The target is the IIA component of the lactose-specific phosphotransferase system from Bacillota: MTKEDVQMLAFQMISLAGNAMDCFYNSLLEKQQGNQQQSDELFEEGEKNLNECHQIQTNLIQEETRGGELPYSLIMTHAQDHFTNALNWKMMVKLLMNDKT

The starting design is a 94-residue minibinder: NNSSPNSPAGRKAKRIRYAAQSFANATRDIFAHLPQYVSDEIIALIEETKTSDDPIEAARKLYQKIKSIGSDDKLHQQALEVVEKQLKNLEALQ

Predicted starting complex, target first:
């Protein structure tokens, strides 16, 4: 895998993770406004974006595990931070949406 | 009627606004690390895309400004391809 390939995947991950975080945030906002259907649709859209981002990360791990060499890229490090942030946002928003006590 | 926030037209307008905000955020996140893209004009276009009464047209203006700075550098071309795809997805909501 080339450094150019890794950097393209990094830009894709940044976009997907960012979209997912925005969707989860907007899902919570719609629920707080009483718009449950729009909240559910946004949360599902967030999950689709996060799952695509997760698939890229899984494929990178599989490539490295097969003995493939992954060139170092600071952009990819930043992208993986975005992925982790999106996972955390999903969990936090899900907790906030289900707190009814 | 179709102007209410929960009507089909109202829901469409809101989804376009959310998608435009995501486009502006992705453009910022991808290009903020490249000094030639950090300018008062690009910052203003990012904000316009988030707040405009015509979010798709504002997003097009932001994209065209980023593209106009473009270079032969493959890093810039790759970043531009990702942003262009997201703009096309936003336009498809229209």
């Amino acid at each position: 895998m080339t450094k150019e390939d890794v950097q393209m995947l990094a830009f894709q991950m940044i976009s997907l993770a960012g979209n997912a975080m925005d969707c989860f945030y907007n899902s919570l906002l719609e629920k707080q406004q009483g718009n449950q259907q729009q909240s559910d649709e946004l949360f599902e859209e967030g999950e689709k974006n996060l799952n695509e981002c997760h698939q890229i990360q899984t494929n990178l791990i599989q490539e490295e595990t097969r003995g493939g060499e992954l060139p170092y890229s600071l952009i990819m490090t930043h992208a993986q931070d975005h992925f982790t942030n999106a996972l955390n946002w999903k969990m936090m928003v899900k907790l906030l949406m289900n707190d009814k006590t | 009627n179709n102007s209410s926030p929960n009507s089909p037209a109202g829901r469409k307008a809101k989804r376009i606004r959310y998608a435009a905000q995501s486009f502006a955020n992705a453009t910022r996140d991808i290009f903020a690390h490249l000094p030639q893209y950090v300018s008062d004009e690009i910052i203003a276009l990012i904000e316009e895309t988030k707040t405009s009464d015509d979010p798709i047209e504002a997003a097009r203006k932001l994209y065209q400004k980023i593209k106009s700075i473009g270079s032969d550098d493959k890093l810039h071309q790759q970043a531009l391809e990702v942003v262009e795809k997201q703009l096309k997805n936003l336009e498809a909501l229209q």

The site is largely helical. Binder helix 1 runs from an acidic region of the target (Asp22, Glu30, Glu45) toward target Phe11, Ile14, His78 and His82, while binder helix 4 lies over target Met8, Phe11 and Ser15. All structures and binding changes described here are computed rather than measured. Each variant is compared with the parent sequence, the best design up to that point.

## Variant 1: Asp40Pro, Gln86Met

Asp40Pro with Gln86Met is predicted to give a tighter binder. On helix 4, Gln86 hydrogen-bonds to target Ser15 and Asn19, whereas Met86 rests against Ser15. Binder Ser22 now bonds to Asn19, and binder Ala26 meets Ser15, suggesting that helix 1 sits more snugly. Position 40, in helix 2, makes no lasting target contact in either form, but its contribution cannot be separated. Both replacements are kept.

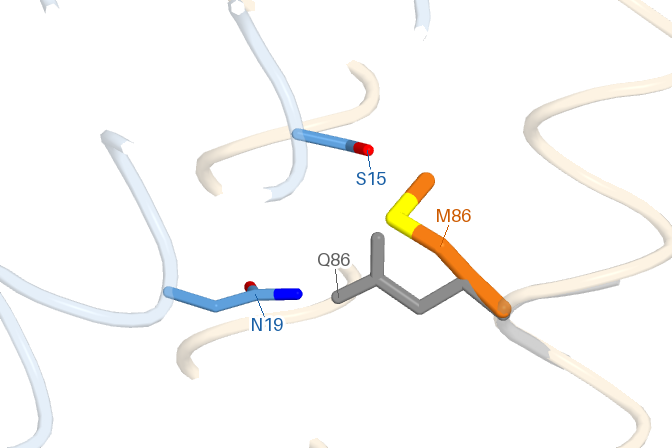
Gln86Met beside target Ser15 and Asn19, with the old side chain gray, the new one orange and target residues blue. Dashes in these pictures mark polar contacts in a single prediction; the text follows the consensus of the predictions, so the two can differ.

## Variant 2: Tyr18Arg

For the binder carrying Tyr18Arg, predicted association is strongly disfavored. Tyr18, on helix 1, lies against target Asn26, Glu30 and Leu42 and hydrogen-bonds to Glu30. Arginine forms a salt bridge with Glu30 but leaves Leu42, and binder Lys14 and Ser22 also lose contacts. Charge pairing appears a poor substitute for the ring's fit, and the parent sequence stands.

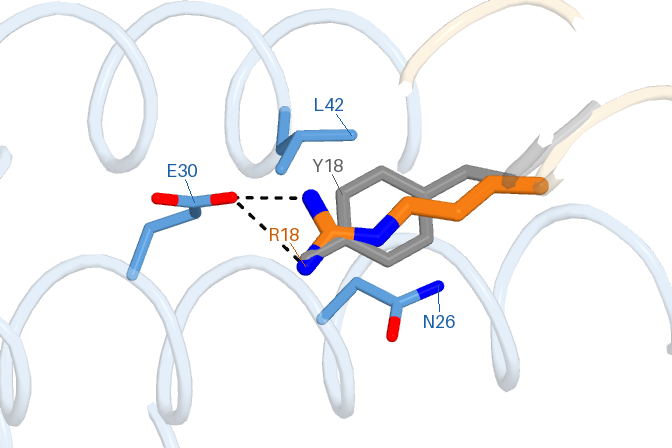
Tyr18Arg with target Asn26, Glu30 and Leu42.

## Variant 3: Gln78Met

Under Gln78Met, the interface is expected to become stronger. Gln78, on helix 4, touches target Met8 and Phe11 and hydrogen-bonds to the backbone of target Glu4. Methionine gives up the bond and packs against all three residues. A flexible, nonpolar chain probably suits this oily patch better than an amide. The replacement joins the parent sequence.

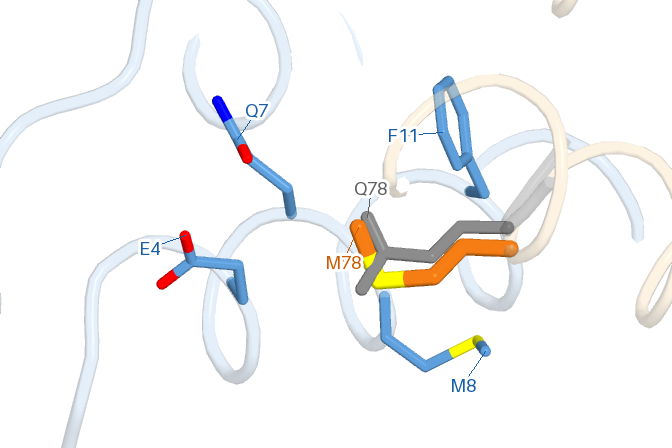
Gln78Met with target Glu4, Gln7, Met8 and Phe11.

## Variant 4: Asn6Phe

With Asn6Phe, predicted affinity roughly matches that of the parent sequence. Either side chain at this loop position only grazes target Asn35, so the ring seems to find little surface to bury. Asn6 stays.

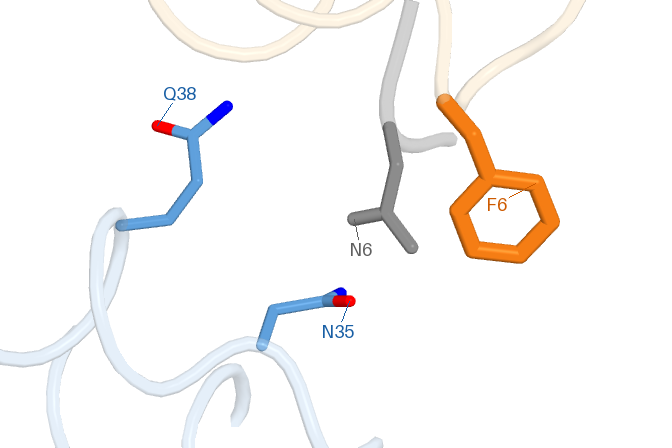
Asn6Phe with target Asn35 and Gln38.

## Variant 5: Asp29Tyr, Ala79Phe

Asp29Tyr with Ala79Phe is predicted to give a much looser binder. On helix 1, Asp29's hydrogen bond to target His82 gives way to tyrosine packing against target Ile14 and His82. On helix 4, Phe79 meets target Phe11, as alanine already does. The lost bond or crowding beside Phe11 could be responsible, and neither replacement is kept.

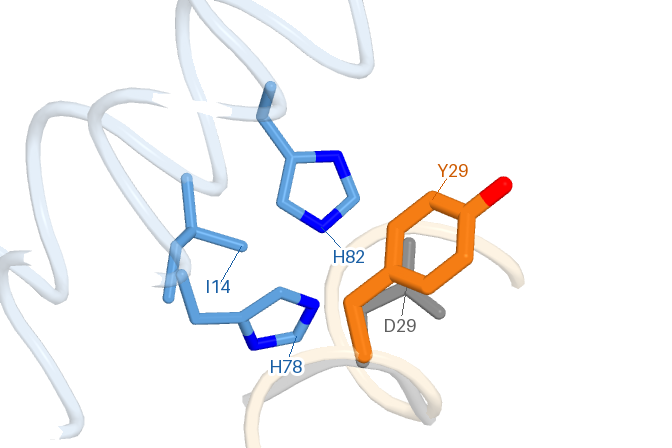
Asp29Tyr with target Ile14, His78 and His82.

## Variant 6: Tyr18Met, Met78Trp

For the binder carrying Tyr18Met and Met78Trp, modelled association is strongly disfavored. Met18 retains tyrosine's three packing partners but lacks the hydrogen bond to target Glu30. Trp78, despite its size, loses target Phe11. Hydrogen bonds from binder Asn25 and His33 also disappear. Either replacement may be costly, and both are dropped.

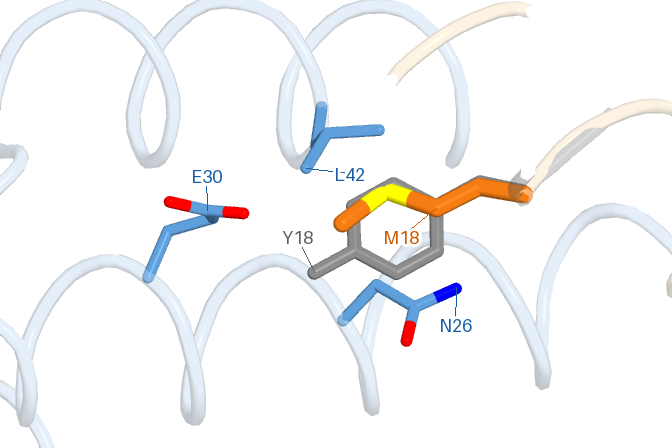
Tyr18Met with target Asn26, Glu30 and Leu42.

## Variant 7: Asn6Gln, Ile30Phe

Under Asn6Gln and Ile30Phe, the interface is expected to weaken. Position 6 still only brushes target Asn35. Phe30, on helix 1, touches target Phe11 and Ile14 just as isoleucine does. Helix 4 gains some packing, but binder Ala26 leaves target Ser15, so the larger ring may shift how the helices sit. The pair is discarded.

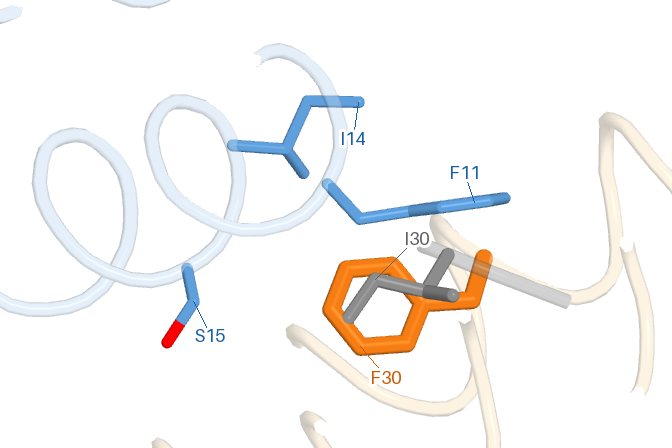
Ile30Phe with target Phe11, Ile14 and Ser15.

## Variant 8: Arg15Ser, Val82Leu

With Arg15Ser and Val82Leu, predicted affinity decreases. Serine removes a salt bridge from helix 1 to target Glu45, while leucine on helix 4 keeps valine's partners, target Phe11 and Gln12. Binder Lys14 and Ser22 each lose a hydrogen bond. The missing charge pair is a plausible cause, though leucine's bulk may contribute. The parent sequence stands.

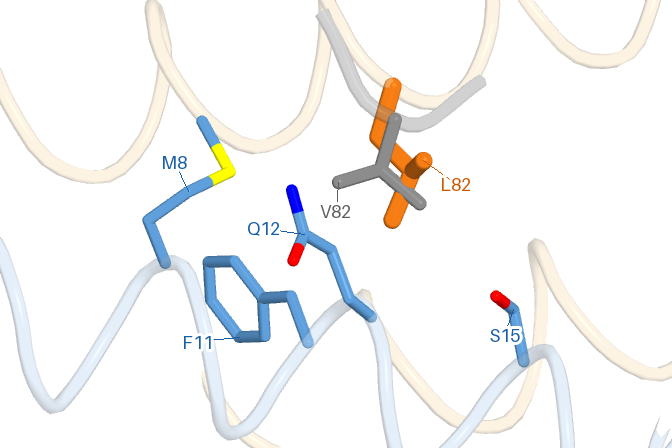
Val82Leu with target Met8, Phe11, Gln12 and Ser15.

## Variant 9: Ser22Tyr

Ser22Tyr is predicted to loosen binding greatly. Ser22, on helix 1, sits against target Asp22 and hydrogen-bonds to it and to target Asn19. Tyrosine reaches target Cys23 and bonds to target Asn26, but forfeits both original bonds, and binder Ile30 parts from target Ile14. The ring is probably too large for so close an approach. Serine stays.

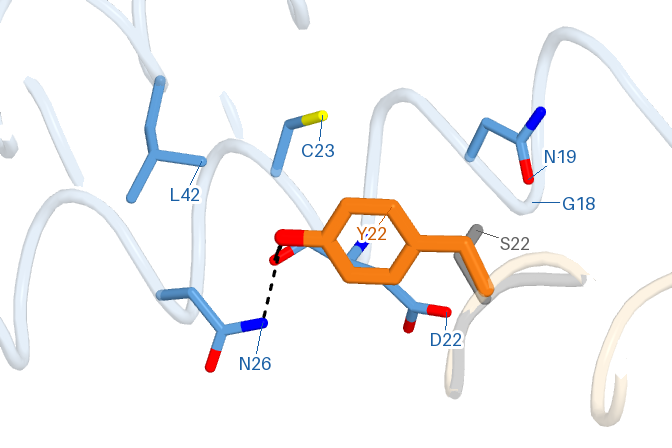
Ser22Tyr with target Asn19, Asp22, Cys23 and Asn26.

## Variant 10: Ser22Asn

For the binder carrying Ser22Asn, computed association is strongly disfavored. Asparagine still touches target Asp22 but reproduces neither of serine's hydrogen bonds. Polarity alone seems insufficient, and even a modest increase in size may be too much. The replacement is dropped.

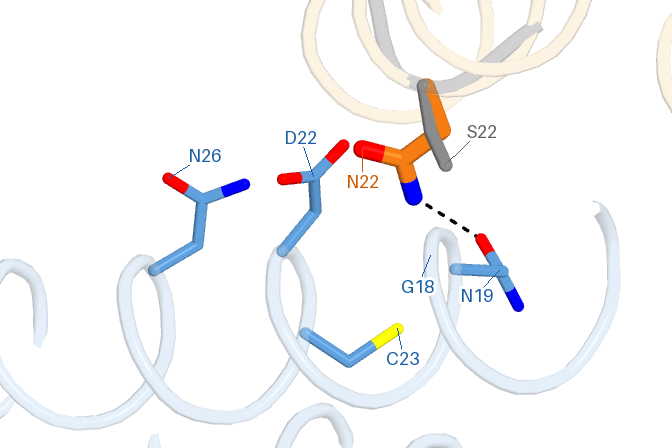
Ser22Asn with target Gly18, Asn19 and Asp22.

## Variant 11: Arg15Leu, His33Ile

Under Arg15Leu and His33Ile, the modelled interface becomes weaker. Leu15 loses the salt bridge to target Glu45 and only skims target Gln38 and Leu42. Further along helix 1, His33 contacts target Ile75 and hydrogen-bonds to target His78; isoleucine keeps Ile75 but exchanges His78 for target Phe11. Added nonpolar contact apparently fails to repay the polar losses, and neither replacement is kept.

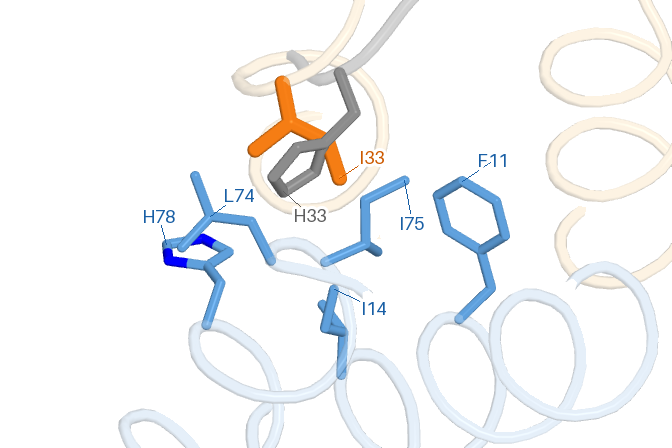
His33Ile with target Phe11, Ile75 and His78.

## Variant 12: Asn6Ser, Leu75Phe

With Asn6Ser and Leu75Phe, predicted affinity falls sharply. Ser6 gives up only a marginal contact with target Asn35. Leu75, on helix 4, lies against target Gln7 and Phe11, whereas phenylalanine retains only Gln7, and binder His33 loses its bond to target His78. The contacts point toward position 75, although this pair alone cannot establish that. Both are discarded.

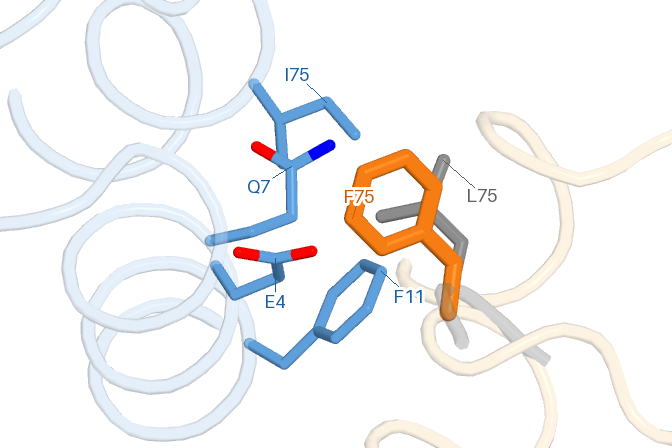
Leu75Phe with target Glu4, Gln7, Phe11 and Ile75.

## Variant 13: Tyr18Arg

Tyr18Arg, now in a parent sequence containing Met78, is predicted to give a looser binder. Arginine again gains a salt bridge to target Glu30 and loses target Leu42, while binder Lys14, Asn25 and Ala26 each lose a contact. Tyrosine appears to help seat helix 1 in both backgrounds, and it is retained.

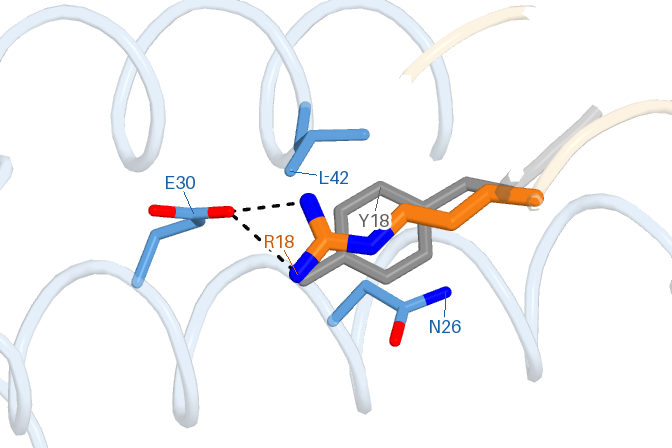
Tyr18Arg beside target Asn26, Glu30 and Leu42.

## Variant 14: Ser22Gly, His33Phe

For the binder carrying Ser22Gly and His33Phe, predicted association is about on par with the parent sequence. Glycine scarcely reaches target Asn19 and Asp22. Phe33 preserves histidine's packing against target Ile75 and His78 without the hydrogen bond. Smallness at 22 and a ring at 33 may matter more than the lost bonds, though one replacement could be offsetting the other. Neither is adopted.

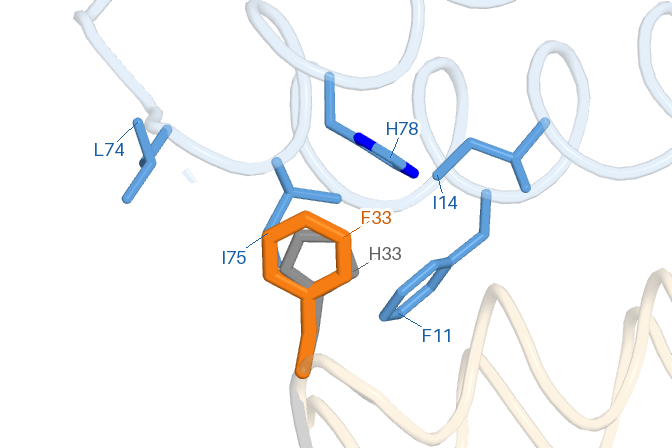
His33Phe with target Phe11, Ile75 and His78.

## Variant 15: Lys14His, Tyr18Asn

Under Lys14His and Tyr18Asn, the interface is expected to become much weaker. Lys14, on helix 1, forms a salt bridge with target Glu30 and a hydrogen bond with target Gln33. Histidine gives up both, instead hydrogen-bonding to Glu30 and touching target Gln38. The short Asn18 retains only target Leu42. Together they probably loosen the hold around Glu30, and the parent sequence stands.

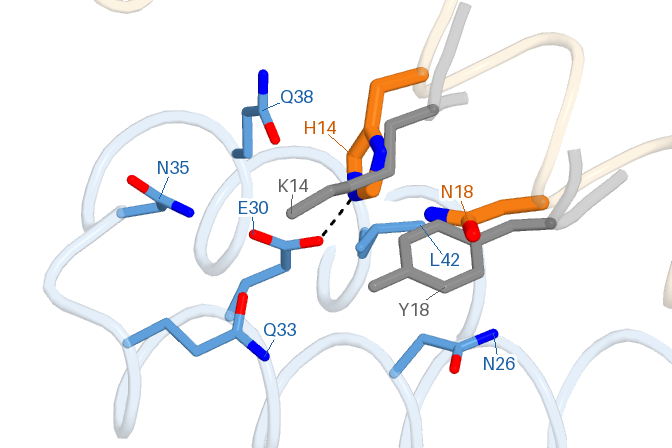
Tyr18Asn and Lys14His with target Asn26, Glu30, Gln33, Gln38 and Leu42.

## Variant 16: Leu75Phe

With Leu75Phe alone, predicted affinity drops steeply. Position 75 again loses target Phe11, and binder His33 its bond to target His78. This replacement thus suffices for a large loss without Asn6Ser, probably because a rigid ring cannot fit where branched leucine does. Leucine stays.

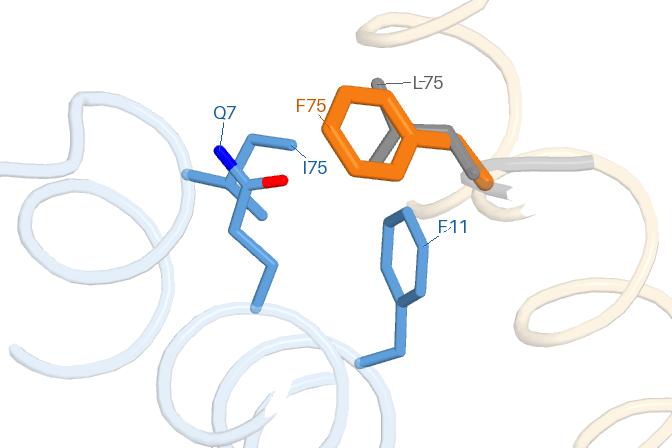
Leu75Phe with target Gln7, Phe11 and Ile75.

## What the target favors

The best design is variant 3, which carries Asp40Pro, Gln78Met and Gln86Met and is predicted to bind far better than the start: NNSSPNSPAGRKAKRIRYAAQSFANATRDIFAHLPQYVSPEIIALIEETKTSDDPIEAARKLYQKIKSIGSDDKLHQMALEVVEKMLKNLEALQ

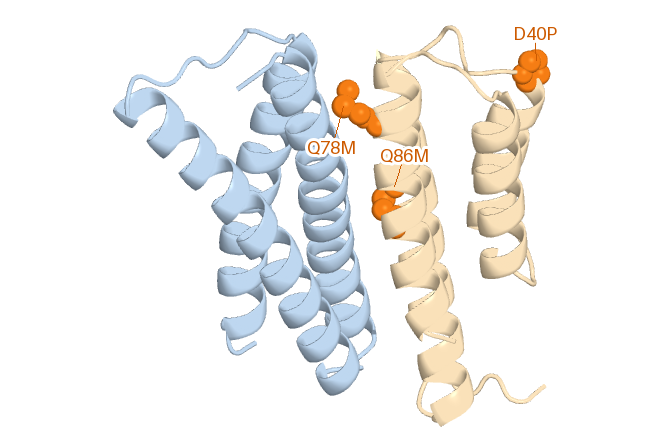
The final complex, with the target pale blue, the binder pale orange and the side chains from Asp40Pro, Gln78Met and Gln86Met as orange spheres.

Around target Phe11, the predictions favor aliphatic side chains of modest size: binder Ile30, Leu75, Met78, Ala79 and Val82. The evidence is clearest for methionine over glutamine at 78 and leucine over phenylalanine at 75. Every variant placing an aromatic ring in this cluster fares worse, although most carry a second replacement. Met86 against target Ser15 is also favored, tested only alongside Pro40.

Along binder helix 1, the predictions favor tyrosine at 18, which both reaches target Leu42 and hydrogen-bonds to target Glu30, and a very small residue at 22. Paired replacements suggest, less firmly, keeping positive charges at 14 and 15 for target Glu30 and Glu45, aspartate at 29 for target His82, and a ring at 33 for target His78. Loop position 6 shows no sign of offering a gain. The changes to avoid, on these predictions, are added bulk at binder position 22 or around target Phe11, and trading the ring of binder Tyr18 for a charge.